Mutational analysis of an antibody Fv against a DUF2095 domain-containing protein

The target is a DUF2095 domain-containing protein from the TACK group.

Target sequence: MSEWARRAHHYLNVTGRLRGFRNLSEGQRYEVIREGILEFMRDNPIGEDEAEEALEWFLARRKIHEARVFAKVMGLRIGRRRV

Starting Fv, numbered sequentially along each chain: VH: EVQLQESGPSLVKPSQTLSLTCSVTGDSEFLSPESWIRKFPGNKLEYMGYISIFGKTVYHPSLKSRISITRDTSKNQYYLQLNSVTTEDTATYYCASGYDFVWGAGTTVTVSS VL: DIVLTQSPATLSVTPGDSVSLSCRASQSISDDLHWYQQKSHESPRLLIKYATESASGIPSRFSGSGSGTDFTLSINSVETEDFGMYFCQQSDSSLRTFGGGTKLEIK

Here is the predicted structure of the unmutated complex.
């Protein structure tokens, strides 16, 4: 579905950005992902229509940290459900 | 985990509109895509359509002139309308939620005079 | 439309047999292929997502393989509770579709 999102996630893995991720605070996790995503976007631009697909790719694969960061960076809203 | 429950009539007359509601409950922080699927007599499944987290709809081409999927996110409810039904629309209707498809129990709808 | 062709339509086996169910896509769908089990009078149950990933709580005797156009669901040592219908479903296209199903029945 979104080749861009797949490549972005791969980039985070191969550059070591996710090393020790489980031991980080939520704030640290957010910043690690943000730095990696912005770094990837410098060389891999993405348009608005593609951004919605990429966000859905992250959500479908339970890449929640990537989804939150990406939504914020692109100005997209992940709608919330009332529980 | 979320739970889904379909509700609506079990009998609809030909030429009428079939209206079903999917109520979503459970512990999920984010919206997810919501789908309607039906199973015909003979064990064939048809993916009728879905509504994305951005509110965009995609419908099966054979239904595109008669189907509407809508939502009310304040109520966690999703709706199916299928206009101008015939006996060929007799099926068990399911709603399904998310990318991993958590399914409702299904509701059997018979279209008959 | 992406057409999914499942074969065989019916597969008769004895408990303990190992079997493979085929799903072929009319065009490449990468790994966006999912497998469901449906027993009589029950809702479908997700077995495998994204061609190879087991869904939560699914017995290890179920496994998926393939990518692109040719996908396989394997059941090692069929148990009596495994009889029923099996469907593949693709989500690569915005117009999602199901295969025609394979009936797994006792021989």
């Amino acid at each position: 579905m979104s080749e861009w999102a797949r490549r972005a996630h791969h980039y985070l893995n191969v550059t070591g950005r996710l090393r020790g991720f489980r031991n980080l605070s939520e704030g640290q996790r957010y910043e690690v992902i943000r730095e990696g995503i912005l770094e990837f976007m410098r060389d891999n631009p993405i348009g608005e229509d593609e951004a919605e697909e990429a966000l859905e790719w992250f959500l479908a694969r339970r890449k929640i940290h990537e989804a939150r960061v990406f939504a914020k960076v692109m100005g997209l809203r992940i709608g919330r459900r009332r529980v | 985990e979320v739970q889904l429950q379909e509700s609506g009539p079990s009998l609809v007359k030909p030429s009428q509109t079939l209206s079903l509601t999917c109520s979503v409950t459970g512990d999920s922080e984010f919206l997810s895509p919501e789908s309607w699927i039906r199973k015909f007599p003979g064990n064939k499944l048809e993916y009728m359509g879905y509504i994305s987290i951005f509110g965009k709809t995609v419908y099966h081409p054979s239904l595109k002139s008669r189907i509407s999927i809508t939502r009310d996110t304040s109520k966690n409810q999703y709706y199916l309308q299928l206009n101008s039904v015939t006996t060929e629309d007799t099926a068990t209707y399911y709603c399904a939620s998310g990318y991993d498809f958590v399914w409702g129990a299904g509701t059997t709808v018979t279209v008959s005079s | 439309d992406i057409v999914l062709t499942q074969s065989p339509a019916t597969l008769s086996v004895t408990p303990g047999d190992s079997v493979s169910l085929s799903c072929r896509a009319s065009q490449s769908i990468s790994d966006d292929l999912h497998w469901y089990q449906q027993k009589s009078h029950e809702s479908p149950r997700l077995l495998i997502k994204y061609a190879t990933e087991s869904a939560s709580g699914i017995p290890s005797r179920f496994s998926g393989s393939g990518s692109g156009t040719d996908f396989t669901l394997s059941i090692n040592s069929v148990e009596t509770e495994d009889f029923g219908m099996y469907f593949c479903q693709q989500s690569d296209s915005s117009l999602r579709t199901f295969g025609g199903g394979t009936k797994l029945e006792i021989k």

All structures and binding effects described here are computed predictions rather than measurements.

Round 1. Heavy-chain Ser28Asn and Tyr99Arg with light-chain Asp32Ser, set against the starting design, give a large predicted advantage to that incumbent. The variant cannot be placed reliably on the target. In the incumbent, heavy-chain Tyr99 in CDR-H3 rests against target Glu56, Leu59 and Ala60, and light-chain Asp32 forms a salt bridge with target Arg61. Losing either the ring or the charge could be costly, whereas heavy-chain Ser28 only grazes target Arg81.

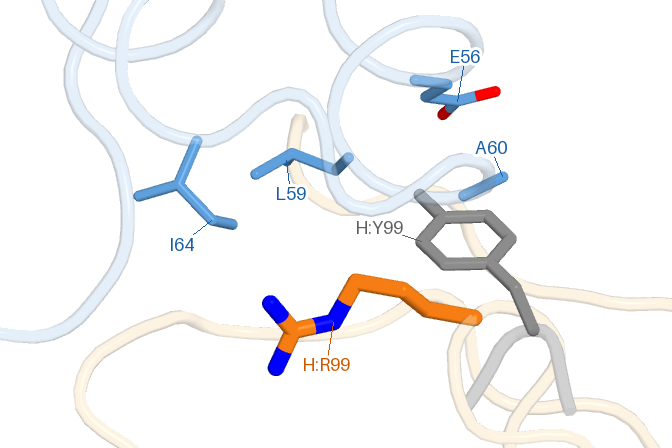
Heavy-chain Tyr99Arg near target Glu56, Leu59, Ala60 and Ile64, with the old side chain gray, the new one orange and target residues blue. Throughout, dashed lines are the polar contacts of just the one model drawn; a bond that most other predictions lack is treated as absent in the text.

Round 2. Light-chain Ser30Arg, Asp92Tyr and Leu95Pro are predicted to strengthen binding. In CDR-L1, Ser30 hydrogen-bonds to target Arg6; Arg30 instead lies along that residue and forms a salt bridge with target Glu3, which may offset the nearby like charge. Light-chain Tyr92 packs against target Met1, which Asp92 only brushes, and position 95 makes no lasting contact. Although heavy-chain Tyr99 loses its packing with target Glu56, all three mutations are carried forward.

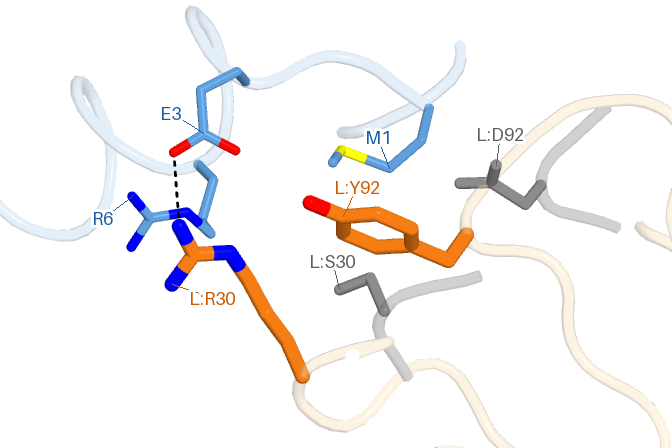
Light-chain Ser30Arg and Asp92Tyr beside target Met1, Glu3 and Arg6.

Round 3. Carrying heavy-chain Leu31Asn and Phe54Asn and light-chain Arg30Lys, the Fv is expected to bind worse than the incumbent. Heavy-chain Asn31 loosens the packing that leucine makes with target Gly79 and Arg80. In CDR-H2, Asn54 hydrogen-bonds to target Glu52 and the Arg77 backbone but gives up the ring's contact with target Glu56 and Leu76, and neighboring Ile53 also releases that glutamate. Light-chain Lys30 keeps the bridge to target Glu3, while Asp31 and Asp32 gain bridges to target Arg6. The polar gains apparently fail to repay the lost packing.

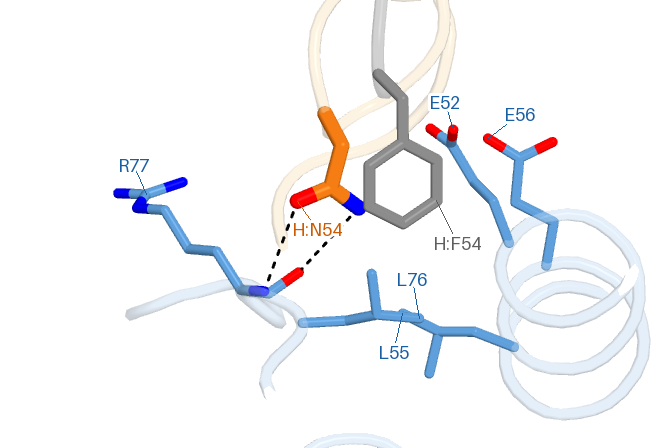
Heavy-chain Phe54Asn with target Glu52, Leu55, Glu56, Leu76 and Arg77.

Round 4. Heavy-chain Phe30Leu and Tyr99Phe with light-chain Ser94Lys, versus the incumbent, give the predicted advantage to the variant. Light-chain Lys94 in CDR-L3 reaches target Glu53, adding a salt bridge where serine has no stable partner. Heavy-chain Phe99 still covers target Leu59 and Ala60, so the hydroxyl seems dispensable. In CDR-H1, Leu30 trades packing against target Ile78 for glancing contacts, and Glu29 loses its bridge to target Arg68 but pairs backbones with target Arg81. All three mutations are retained, their separate contributions unresolved.

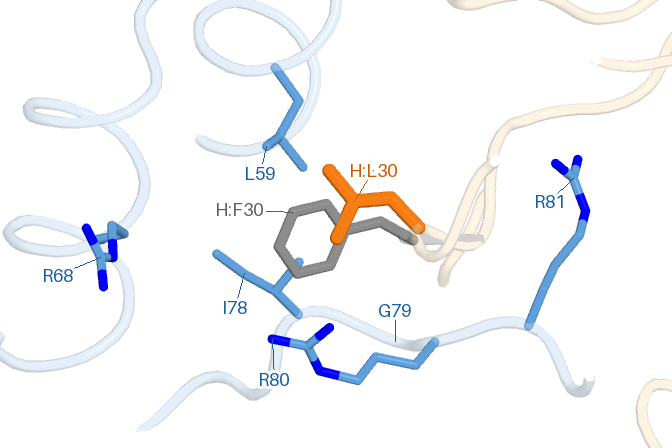
Heavy-chain Phe30Leu among target Leu59, Arg68 and Ile78 to Arg81.

Round 5. Heavy-chain Ser52His and Phe54Ser with light-chain Ser91Met greatly weaken predicted binding. No dependable binding geometry emerges. Heavy-chain Ser54 is too small to replace the ring's packing against target Glu52, Leu55, Glu56 and Leu76. The other mutations enlarge serines that skim target Glu56 and Met1, respectively, and may cause crowding.

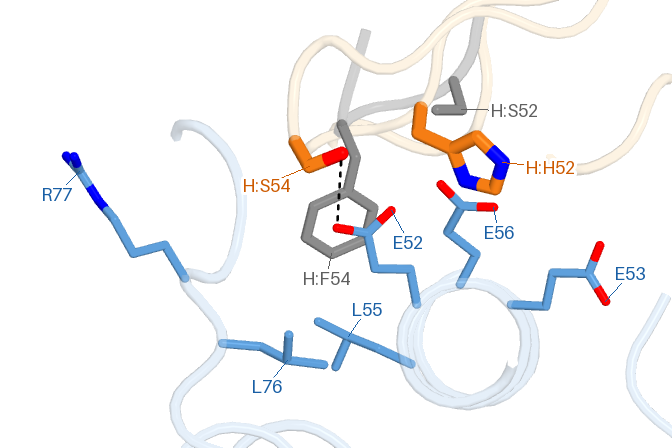
Heavy-chain Phe54Ser and Ser52His near target Glu52, Glu53, Leu55, Glu56, Leu76 and Arg77.

Round 6. With heavy-chain Gly26Ser, Leu30Ile and Phe54Tyr, the Fv is modelled to bind worse than the incumbent. Tyr54 gains a hydrogen bond to the target Arg77 backbone but no longer packs against target Glu56 or Leu76. Ile30 settles against target Leu59, and position 26 remains peripheral. The backbone partners of heavy-chain Glu29 and Leu31 slip from target Arg81 and Gly79 to Arg80 and Ile78, a register that may fit less well.

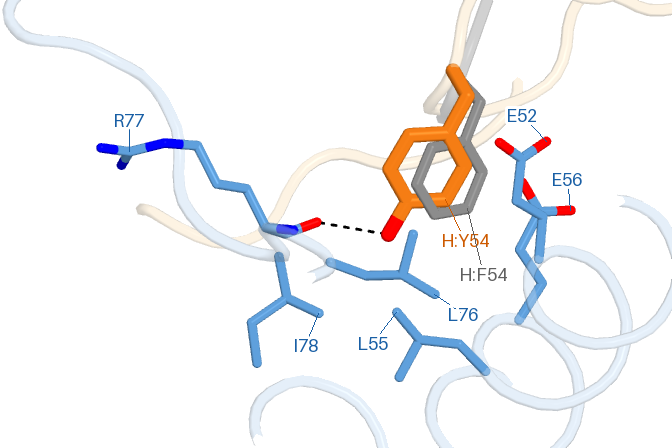
Heavy-chain Phe54Tyr with target Glu52, Leu55, Glu56 and Leu76 to Ile78.

Round 7. Heavy-chain Leu31Phe and light-chain Tyr50Met leave the incumbent far ahead in predicted binding. The variant's placement is uncertain. Heavy-chain Leu31 pairs backbones with target Gly79 and packs against it and Arg80, where a ring may fit poorly. In CDR-L2, methionine removes the flat aromatic face that Tyr50 offers target Arg61.

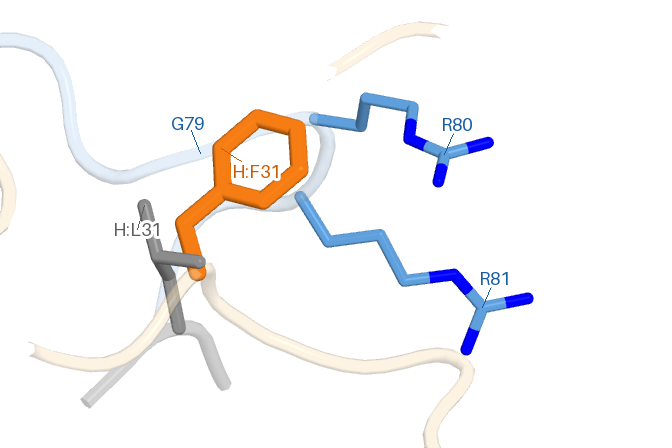
Heavy-chain Leu31Phe beside target Gly79, Arg80 and Arg81.

Round 8. Heavy-chain Phe99Asp with light-chain Asp32Asn and Tyr92Ser is expected to weaken binding sharply. The complex is not modelled with confidence. Heavy-chain Asp99 would bring a charge to nonpolar target Leu59 and Ala60. Light-chain Asn32 cannot form the salt bridge with target Arg61, and Ser92 lacks the ring that covers target Met1.

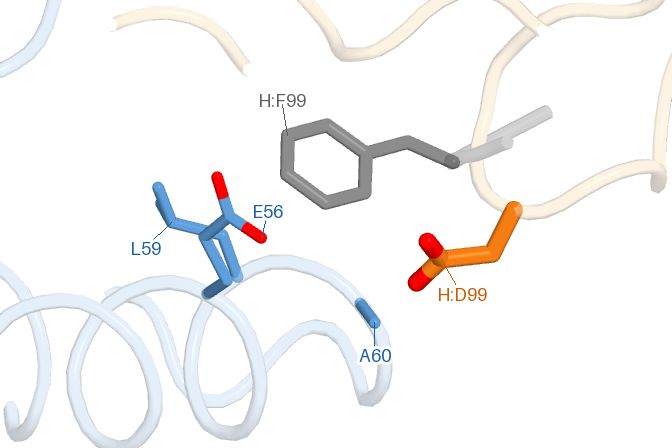
Heavy-chain Phe99Asp, overlaid on the incumbent's pose, with target Glu56, Leu59 and Ala60.

Round 9. Carrying heavy-chain Ser52His and Asp100Trp, the Fv is predicted to bind far worse than the incumbent. It finds no convincing position on the target. Trp100 removes the CDR-H3 charge that pairs with target Arg62. His52 again adds bulk near target Glu56 but, as in round 5, is not tested alone.

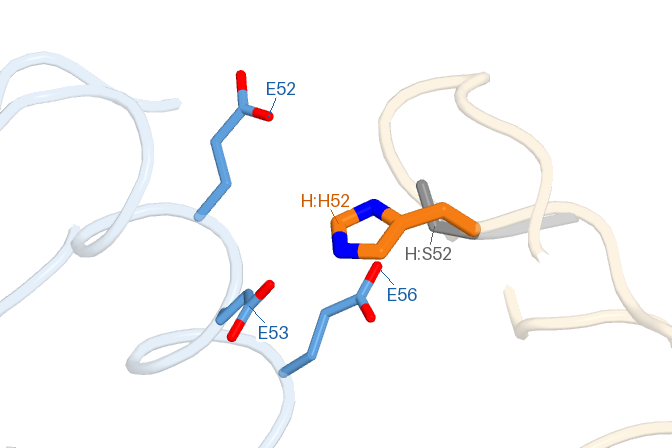
Heavy-chain Ser52His, overlaid on the incumbent's pose, with target Glu52, Glu53 and Glu56.

Round 10. For heavy-chain Ser52Tyr with light-chain Asp32Glu and Tyr50Arg, the predicted advantage lies heavily with the incumbent. The binding mode is unresolved. Light-chain Arg50 would replace the ring against target Arg61 with a repelling charge, and Glu32 keeps its charge but may be too long for the existing bridge. Heavy-chain position 52 is enlarged once more.

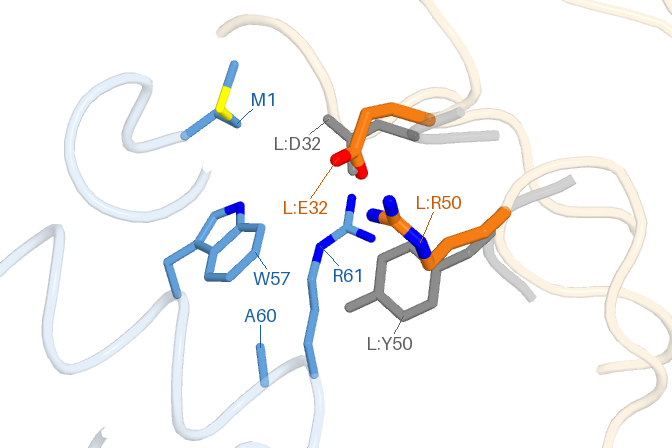
Light-chain Tyr50Arg and Asp32Glu, overlaid on the incumbent's pose, with target Met1, Trp57, Ala60 and Arg61.

Round 11. Heavy-chain Leu30Phe and Ile53Gln with light-chain Tyr92Lys markedly weaken computed binding. Heavy-chain Phe30 packs against target Leu59 and Ile78, and Gln53 keeps its contacts with target Glu56 while adding a hydrogen bond to the target Gly79 backbone. However, heavy-chain Phe54 loses target Leu76, and light-chain Lys92 hardly reaches target Met1. These modest changes do not explain so large a decline.

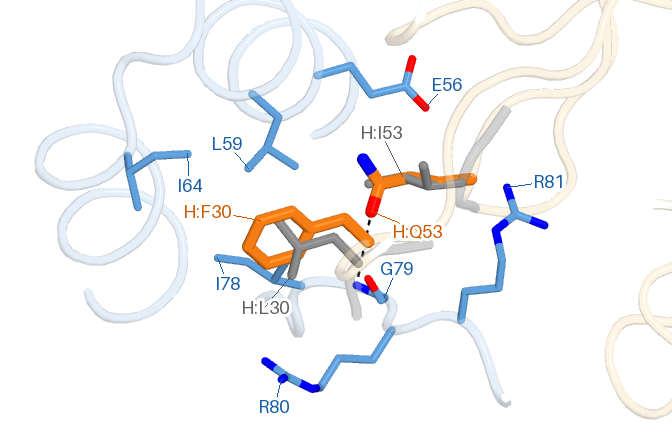
Heavy-chain Leu30Phe and Ile53Gln among target Glu56, Leu59, Ile64 and Ile78 to Arg81.

Round 12. With heavy-chain Gly26Ala and Phe99Ser and light-chain Tyr92Phe, the Fv is expected to bind much worse than the incumbent. No trustworthy arrangement is obtained. Heavy-chain Gly26 only brushes target Val83, and light-chain Phe92 retains a ring. Suspicion therefore falls on heavy-chain Ser99, which would uncover target Leu59 and Ala60, consistent with rounds 1 and 8.

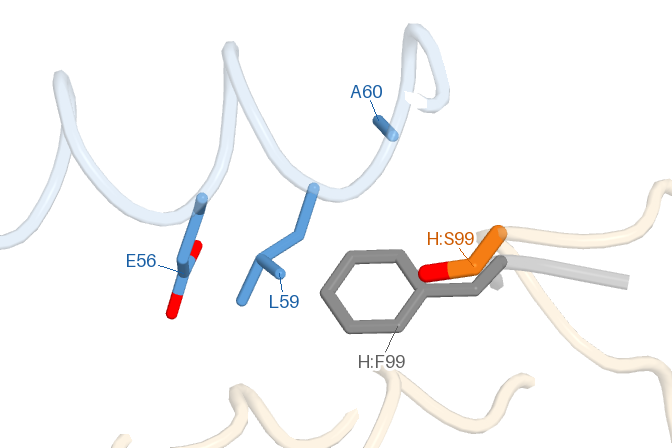
Heavy-chain Phe99Ser beside target Glu56, Leu59 and Ala60.

Round 13. Heavy-chain Gly98Gln and light-chain Tyr92Asp, against the incumbent, give the variant the predicted advantage. Light-chain Asp92, the starting residue, exchanges packing against target Met1 for a backbone hydrogen bond with it, and light-chain Asp31 and Asp32 gain bridges to target Arg6. Heavy-chain Gln98 has no persistent target contact, but adjacent Phe99 gains a backbone hydrogen bond to target Arg62, perhaps because replacing glycine steadies the loop. Both mutations are kept.

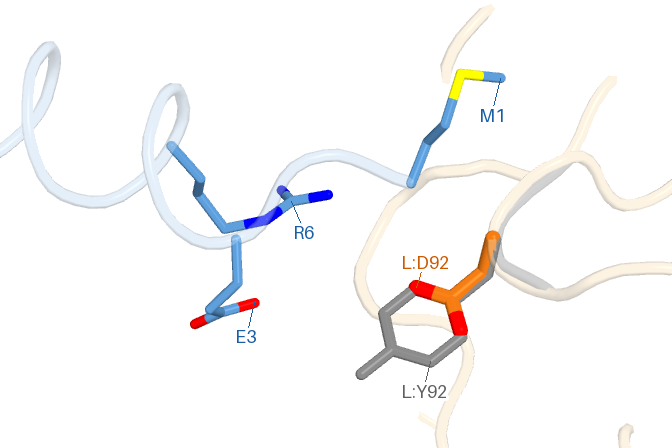
Light-chain Tyr92Asp with target Met1, Glu3 and Arg6.

Round 14. Heavy-chain Ser32His and Lys56Arg with light-chain Lys94Ser are predicted to weaken binding greatly. Heavy-chain Arg56, despite its charge, loses the lysine's bridges to target Asp49 and Glu52, and light-chain Ser94 loses the bridge to target Glu53. Releasing this acidic patch may explain why the Fv shifts on the target. Heavy-chain His32 drops a marginal contact with target Arg81, and CDR-H1 slips register as in round 6.

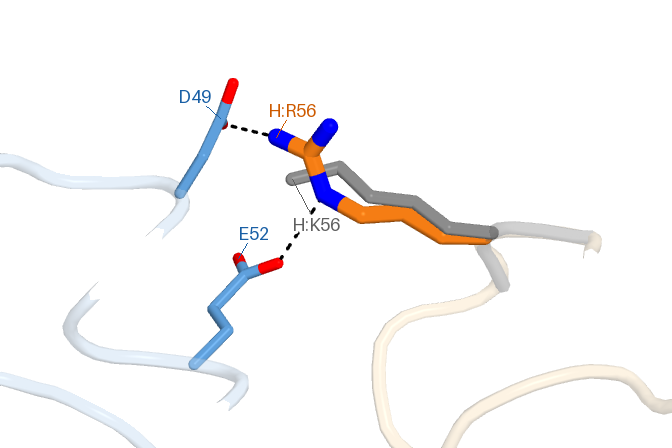
Heavy-chain Lys56Arg near target Asp49 and Glu52.

Round 15. Carrying heavy-chain Leu31Tyr and Pro33Asp and light-chain Tyr50Leu, the Fv is modelled to bind far worse than the incumbent. Heavy-chain Asp33 places a negative charge near target Glu56, probably an unfavorable pairing. Heavy-chain Tyr31 pairs backbones with target Ile78 instead of Gly79, and Glu29 and Leu30 lose their hydrogen bonds to target Arg81. Light-chain Leu50 still meets target Arg61 but lacks the tyrosine's hydrogen bond to the target Ala60 backbone.

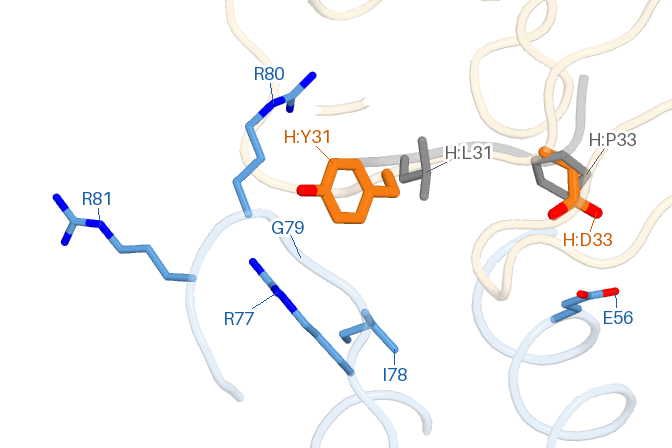
Heavy-chain Leu31Tyr and Pro33Asp with target Glu56 and Arg77 to Arg81.

The best design is that of round 13, which has a confidently modelled interface and is predicted to bind far better than the start. It carries heavy-chain Phe30Leu, Gly98Gln and Tyr99Phe and light-chain Ser30Arg, Ser94Lys and Leu95Pro.

Final Fv: VH: EVQLQESGPSLVKPSQTLSLTCSVTGDSELLSPESWIRKFPGNKLEYMGYISIFGKTVYHPSLKSRISITRDTSKNQYYLQLNSVTTEDTATYYCASQFDFVWGAGTTVTVSS VL: DIVLTQSPATLSVTPGDSVSLSCRASQSIRDDLHWYQQKSHESPRLLIKYATESASGIPSRFSGSGSGTDFTLSINSVETEDFGMYFCQQSDSKPRTFGGGTKLEIK

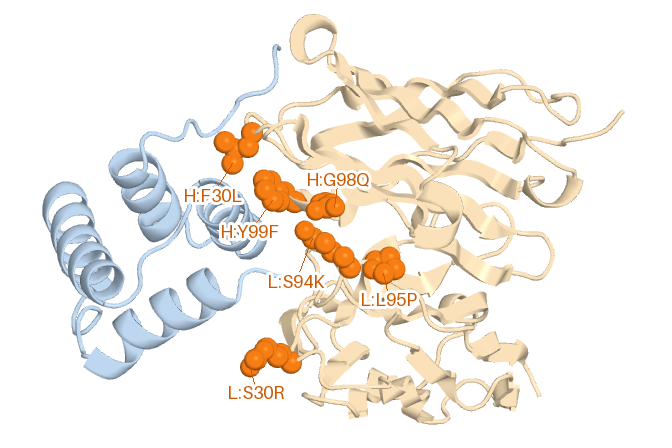
The final complex, with the target pale blue, the Fv pale orange and side chains that differ from the start as orange spheres.

Because mutations are always tested in combination, each positional preference is an inference. The predictions favor aromatic packing on the target's helical surface: heavy-chain Phe99 against Leu59 and Ala60, and heavy-chain Phe54 against Glu52, Leu55 and Glu56, reaching Leu76 in the adjoining loop. Light-chain Tyr50 suits target Arg61, while heavy-chain Glu29 and Leu31 pair backbones with target Arg81 and Gly79.

Around this core, the predictions favor complementary charges. Heavy-chain Lys56 and light-chain Lys94 meet target Asp49, Glu52 and Glu53, and light-chain Arg30 meets target Glu3. Light-chain Asp31 and Asp32 engage target Arg6 and Arg61, and heavy-chain Asp100 engages target Arg62 and Arg81. They disfavor polar replacements at heavy-chain 54 and 99, bulk at heavy-chain 52, rings at heavy-chain 31, an added acid beside target Glu56, and changes that shift the CDR-H1 backbone pairing.